Designing a nanobody against a FmdE domain protein from Sutterellaceae

This site poses a problem of mixed chemistry: aromatic and aliphatic side chains lie among histidine, aspartate and arginine, across helices, strands and loops. A binder has to cover the greasy parts without leaving buried polar groups unpaired. The target was a formylmethanofuran dehydrogenase subunit E domain-containing protein from Sutterellaceae, possibly just one domain of it.

Target sequence: MTNAEEIRVTENGGKTITVITLNDCETYHGLKRCGGLALCFRMMKYALDRLVPEGEVAQRKLITLKTAFPGPGITDSAELIGRCVTRNRFMALPSEDICAPECIFGKLYFEIGYGNKVMKLTAVDGIVSPDFLAAGRKFYTGTANEKETETWIDFKGRLYDAVLSSNIENLFKIEY

Starting nanobody (VHH): EVQLVESGGGLVQAGGSLRLSCVASGITYGLLAMAWYRQPPGNERDWVATIMGGITRYADSVKGRFTVSRDNAKNTLYLQMNSLEPEDTATYYCWDYINAIWGQGTLVTVSS

Backbone model:
Amino acid sequence: MTNAEEIRVTENGGKTITVITLNDCETYHGLKRCGGLALCFRMMKYALDRLVPEGEVAQRKLITLKTAFPGPGITDSAELIGRCVTRNRFMALPSEDICAPECIFGKLYFEIGYGNKVMKLTAVDGIVSPDFLAAGRKFYTGTANEKETETWIDFKGRLYDAVLSSNIENLFKIEY
Amino acid sequence: EVQLVESGGGLVQAGGSLRLSCVASGITYGLLAMAWYRQPPGNERDWVATIMGGITRYADSVKGRFTVSRDNAKNTLYLQMNSLEPEDTATYYCWDYINAIWGQGTLVTVSS
């Protein structure tokens, strides 16, 4: 898997094809090398390659994401790929009954839909460390100093690199 | 239950300013990641601005004119809108990333 991966979507039956890359998600989000961006992009690519019928371009309106982890990187990537936020195809799941690893914004569990088909992705244990969680908490609550902010950026970059260098099947338990 | 309520919309002349507020209730840990969107009449909802951690981002069409900020003590998100143009006419919505919820919206009308 390379950083040159593309997600191709259409809103008009294939007359116009929108091509979305991870770099496009980074530009939209305004931060580069964020693990959540890489996770969402790669999960979406993996799911759409398997859920969209062979020979078809993904119809944007059929793409949905439900998750117990609605972090900003996940959400912004889903919005860019599927307009999931602005078209009400994004849903936060209650996390209390979900068996998945804890992270900053909830549990790392995802349901990617295409029409009536759904792929469930549950992150493997240990995908993020306790130190990753502590650094992220400081950043998002606004209590991180400059050095602690650099630490968080480094953690996000390492997760980003790990996600790009791994097969999705090694990062998630997948059911569909 | 988290709820978001926007206010501060109204009619303003081009070149004028408004400040929108979004008050959140039911939040226990503050406004970690929030955004403003807008829906022009007869059009799709568009992203305007995001604030998360110490970082702010803006759509190109509003960059330099709009400022997003928050006051976690009051659980309130703000959008300061300066140098308003008729194209800024829209219903403005706040969005809470963490809870994946919208506010009810507040209408801004910019007359020429």

Numbering runs sequentially along each chain rather than following an antibody scheme. All structures and binding changes here were computed, and none was measured.

In the starting model, the nanobody's CDR2 lay against target H29, L31, P72, F139 and Y140, while CDR3 reached target T75, D76, V85, F90 and F105. Framework residues covered target V85 to R87. Mutations were always in the nanobody, and each mutant was made from and compared with the working design, meaning the best one so far.

1. Y29D in CDR1, G54K in CDR2 and N99H in CDR3 together gave a predicted gain. Y29 and G54 had lacked any consistent contact, whereas D29 grazed target R137 and K54 grazed target G142 and A144. H99, like the asparagine, only brushed target A92, and framework W47 left target Y28. These faint contacts did not explain the gain, and no single mutation could be credited. All three entered the working design.

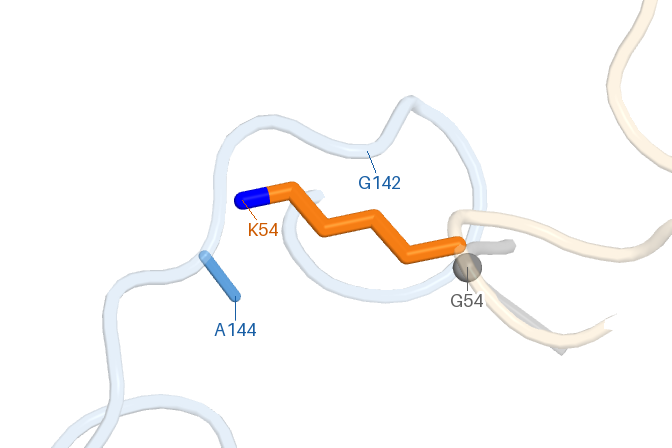
G54K beside target G142 and A144, with the old side chain gray, the new one orange and target residues blue, as in all close-ups. In every panel, a dashed line is a polar contact in that particular model; only those that persist from model to model count as bonds in the text.

2. D29E ranked about the same. The longer acid swapped a glancing contact with target R137 for one with T141, suggesting that this CDR1 position was peripheral. D29 stayed.

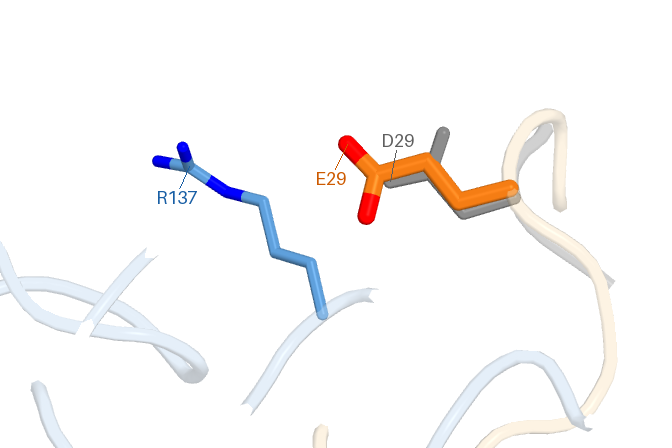
D29E with target R137.

3. G53S, in CDR2, brought a large predicted loss. The glycine had sat just within reach of target F139, Y140 and G142, and the serine mutant could not be placed reliably. Possibly there was no room for a side chain, or the loop needed backbone angles that favor glycine.

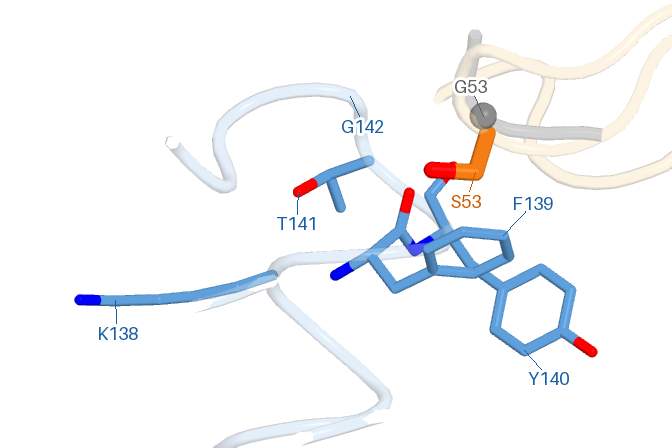
G53S laid onto the earlier design's pose, beside target K138 to G142.

4. M52E was expected to be a much stronger binder. Methionine in CDR2 had touched target H29, L31, P72 and Y140. Glutamate kept P72 and Y140 and added a hydrogen bond to Y140. Nearby, nanobody R57 traded its bond to the target Y28 backbone for one to the H29 side chain. Better polar pairing probably outweighed the lost hydrophobic contact. E52 joined the working design.

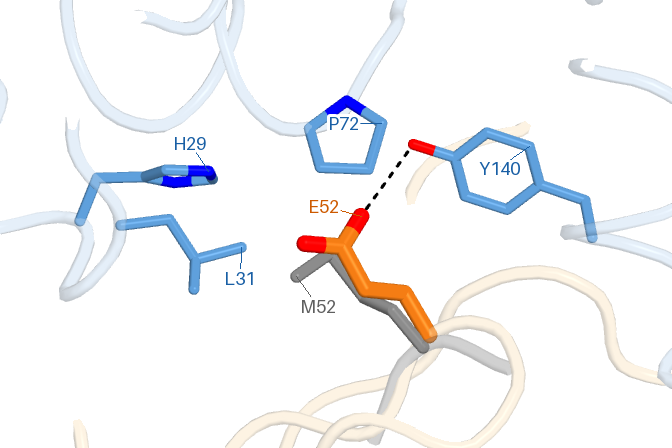
M52E among target H29, L31, P72 and Y140.

5. Y97G ranked far worse. This CDR3 tyrosine had rested against target P72, T75 and D76 and hydrogen-bonded to D76, while glycine merely skimmed P70 and T75. Removing both ring and hydroxyl presumably emptied an important part of the interface.

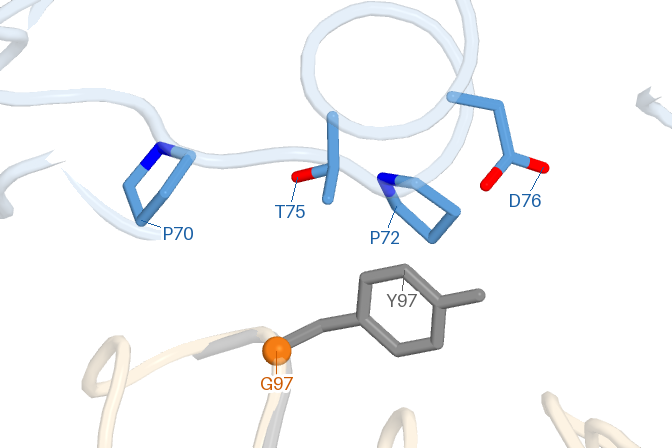
Y97G with target P70, P72, T75 and D76.

6. W95D produced a large predicted loss. The CDR3 tryptophan had covered target T75 and V85, and with aspartate the model found no dependable binding arrangement. A small charged group was likely a poor substitute for a broad ring on this largely nonpolar patch.

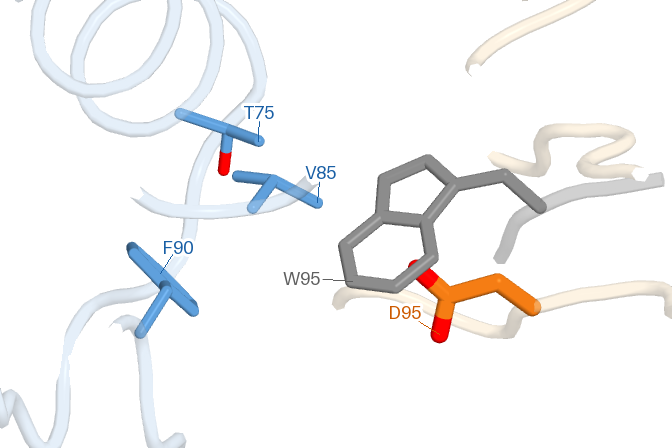
W95D near target T75, V85 and F90.

7. L32N, in CDR1, left the ranking essentially unchanged. Leucine's contacts with target F105, Y140 and T141 gave way to a backbone-to-backbone hydrogen bond with Y140. Nanobody L31 and A33 also settled against Y140, but interactions with target A144, A92 and N88 disappeared elsewhere. The changes seemed to cancel, and L32 stayed.

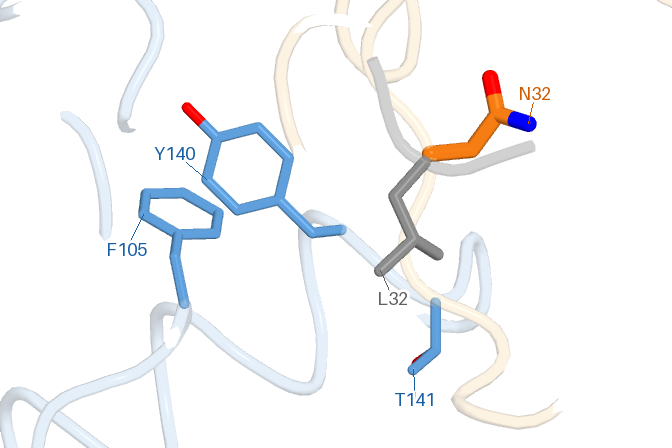
L32N with target F105, Y140 and T141.

8. E52Y was expected to be a weaker binder. Tyrosine touched target H29, L31, P72 and Y140, as methionine had, and hydrogen-bonded to H29 instead of Y140. Nanobody R57 switched back from the H29 side chain to the Y28 backbone. This supported the idea that the polar arrangement around glutamate mattered more than extra coverage.

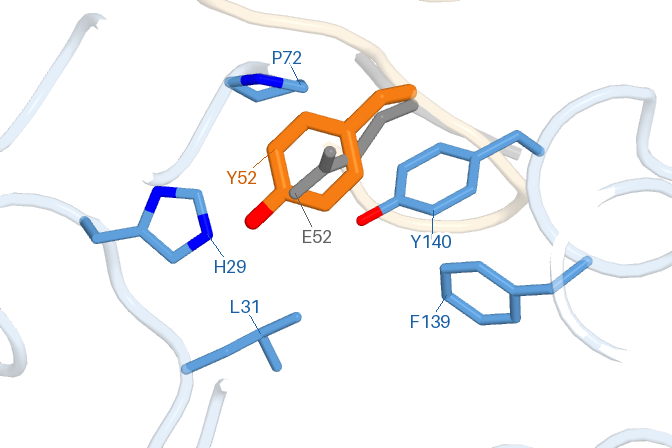
E52Y among target H29, L31, P72, F139 and Y140.

9. I55Y ranked worse. Isoleucine in CDR2 had spanned target L31 and F139, whereas tyrosine kept F139 but reached to I153 instead of L31. Framework W102 also lost its hydrogen bond to target N88. The ring may have been too long for the original spot.

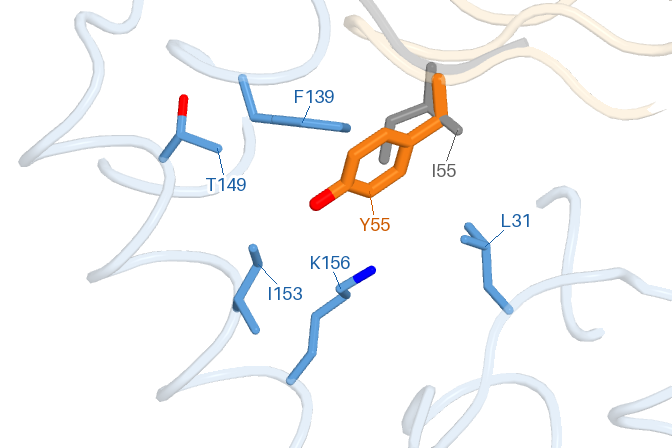
I55Y with target L31, F139, T149, I153 and K156.

10. Combining E52F, R57L and I98V led to a large predicted loss. F52 spread over target H29, L31, P72, F139 and Y140, without the hydrogen bond to Y140. L57 stayed against target H29 and G30 but gave up arginine's hydrogen bonds to H29 and salt bridge with D76. V98 still met target F105. The missing polar interactions were a plausible cause, though the blame could not be divided.

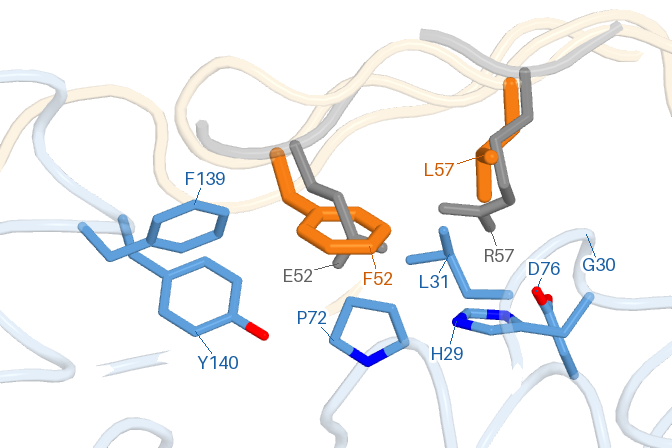
E52F and R57L with target H29, G30, L31, P72, D76, F139 and Y140.

11. With W95I, the nanobody was expected to be a much weaker binder. Isoleucine held no lasting contact where tryptophan had met target T75 and V85, and the hydrogen bonds from nanobody E52 and W102 to the target vanished. Together with W95D, this suggested that the position needed tryptophan's size as well as its hydrophobicity.

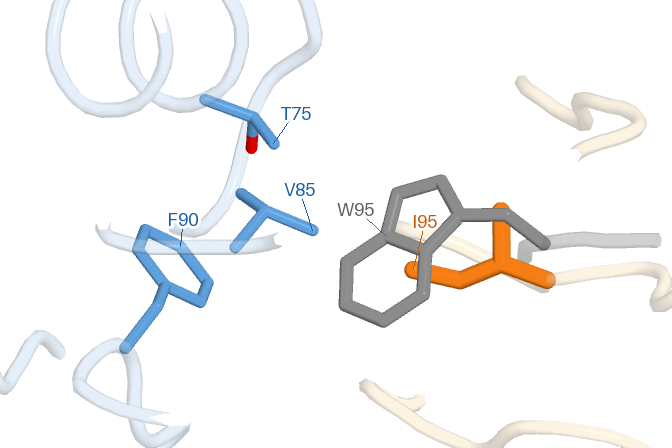
W95I near target T75, V85 and F90.

12. I98M, in CDR3, gave a predicted gain. Both side chains lay against target F105, but with methionine, nanobody A33 reached that ring too. The flexible, unbranched chain may have allowed a closer fit around the phenylalanine. M98 was carried into the working design.

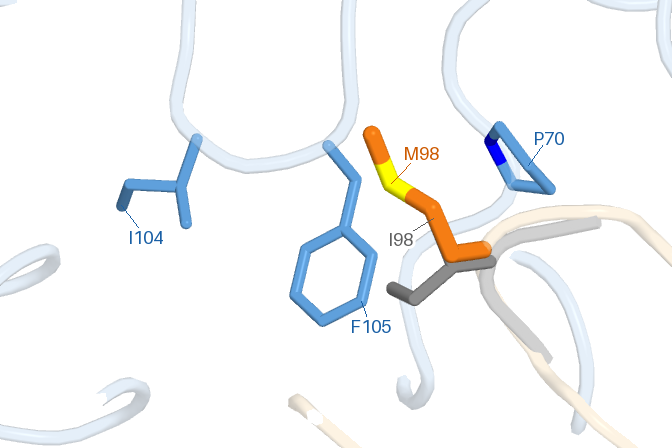
I98M with target P70, I104 and F105.

13. K54L ranked worse. Leucine made firmer contact with target F139, G142 and A144, which lysine had only brushed, so the contacts did not account for the result. Perhaps this position suited a charged side chain that could stay in water.

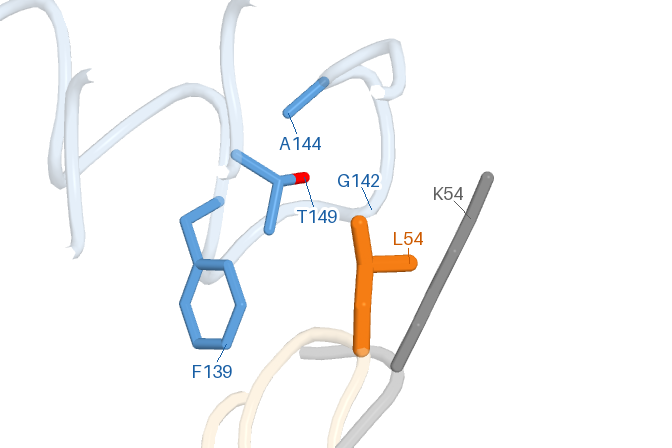
K54L with target F139, G142, A144 and T149.

14. R57K, in CDR2, resulted in a predicted loss. Lysine preserved the hydrogen bonds to target H29 and the contact with G30, but lost L31 and the salt bridge to D76. Positive charge alone seemed insufficient, probably because arginine's longer, forked end could serve H29 and D76 at once.

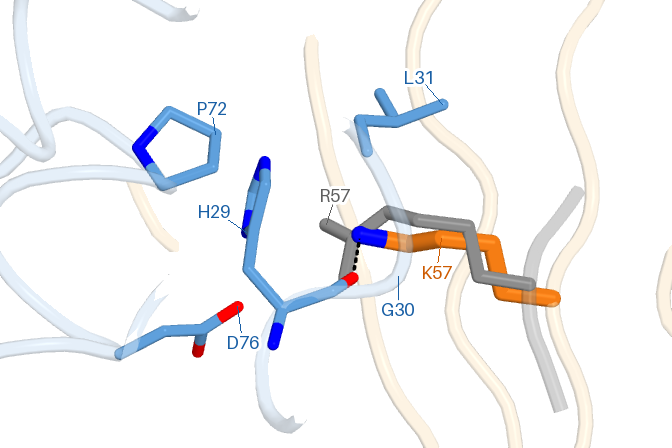
R57K with target H29, G30, L31, P72 and D76.

15. Y97L was expected to be a far weaker binder. Leucine retained target P72 but neither T75 nor the hydrogen bond to D76, and nanobody W95 slipped off T75 too. Given the glycine result, the position appeared to need tyrosine's reach and polar tip, although their separate contributions were untested.

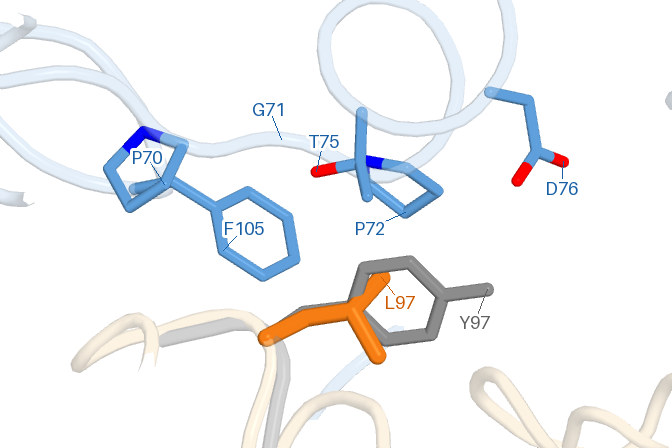
Y97L with target P70, G71, P72, T75, D76 and F105.

16. R57G ranked much worse. Of arginine's interactions with target H29, G30, L31 and D76, only a faint touch on H29 survived. Nanobody A33, W47 and E52 found new contacts, which apparently could not replace the hydrogen bonds and salt bridge.

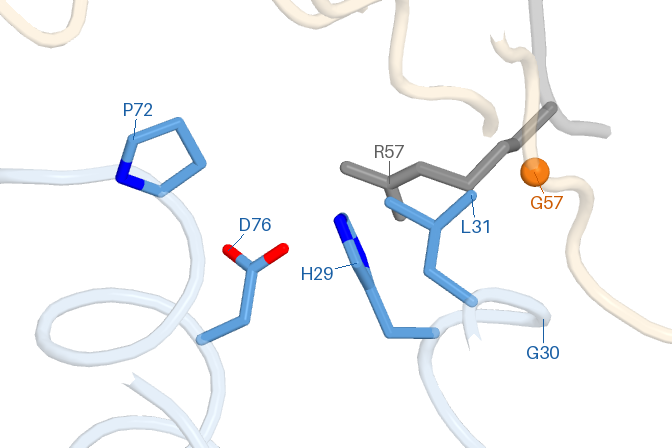
R57G with target H29, G30, L31, P72 and D76.

17. I55V made no appreciable predicted difference. Valine still spanned target L31 and F139, and nanobody K54 moved against target G142. Either compact branched residue seemed adequate where tyrosine had fitted less well. I55 stayed.

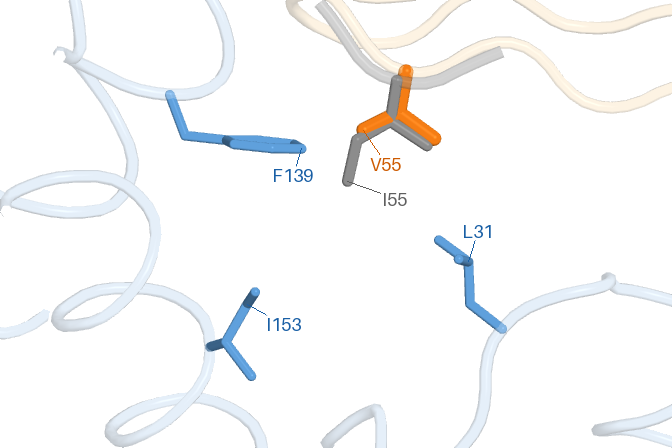
I55V with target L31, F139 and I153.

18. R57P caused a large predicted loss. Proline kept only target G30, and although nanobody E52 picked up a hydrogen bond to target H29, nanobody W95 lost target F90. Like the other replacements here, proline dropped the salt bridge to target D76, and it may also have strained the backbone.

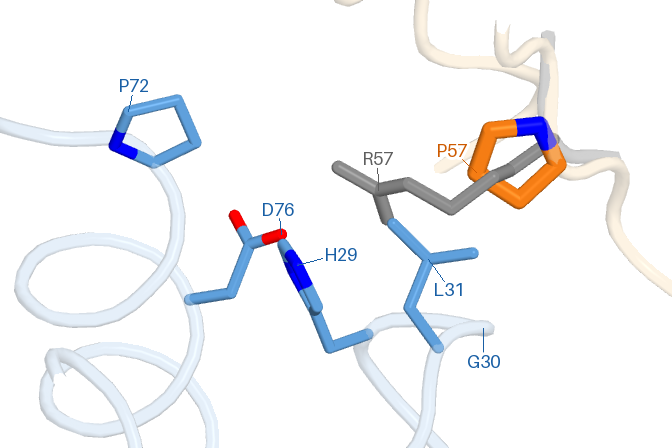
R57P with target H29, G30, L31, P72 and D76.

The best design overall was mutant 12, carrying Y29D, M52E, G54K, I98M and N99H. It ranked far better than the starting nanobody, and its interface was modelled with confidence.

Final sequence: EVQLVESGGGLVQAGGSLRLSCVASGITDGLLAMAWYRQPPGNERDWVATIEGKITRYADSVKGRFTVSRDNAKNTLYLQMNSLEPEDTATYYCWDYMHAIWGQGTLVTVSS

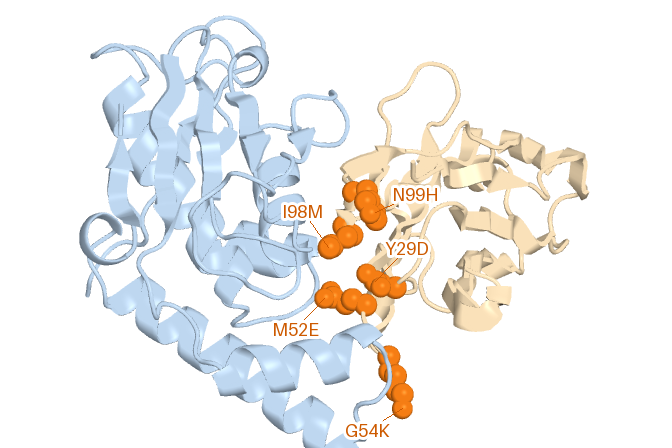
The whole final complex, with the target pale blue, the nanobody pale orange and side chains that differ from the start as orange spheres.

For this target, the predictions favored specific polar partners set among well-fitted hydrophobic groups. In CDR2, that meant glutamate at 52 to hydrogen-bond with target Y140, arginine at 57 to link target H29 and D76, glycine at 53, and isoleucine or valine at 55 against target L31 and F139. In CDR3, they favored tryptophan at 95 over target T75, V85 and F90, tyrosine at 97 against target P72 and bonded to D76, and methionine at 98 beside target F105. Framework Y37, E44, R45 and W102 held target V85 to N88, including a salt bridge from E44 to R87, but were never varied.

Nanobody positions 29 and 32 tolerated the alternatives tried. The predictions argued against shrinking W95 or Y97, replacing R57 even with lysine, adding a side chain at 53, or putting tyrosine at 55. They also discouraged trading E52 or K54 for greasier residues, which touched more of the target yet ranked worse.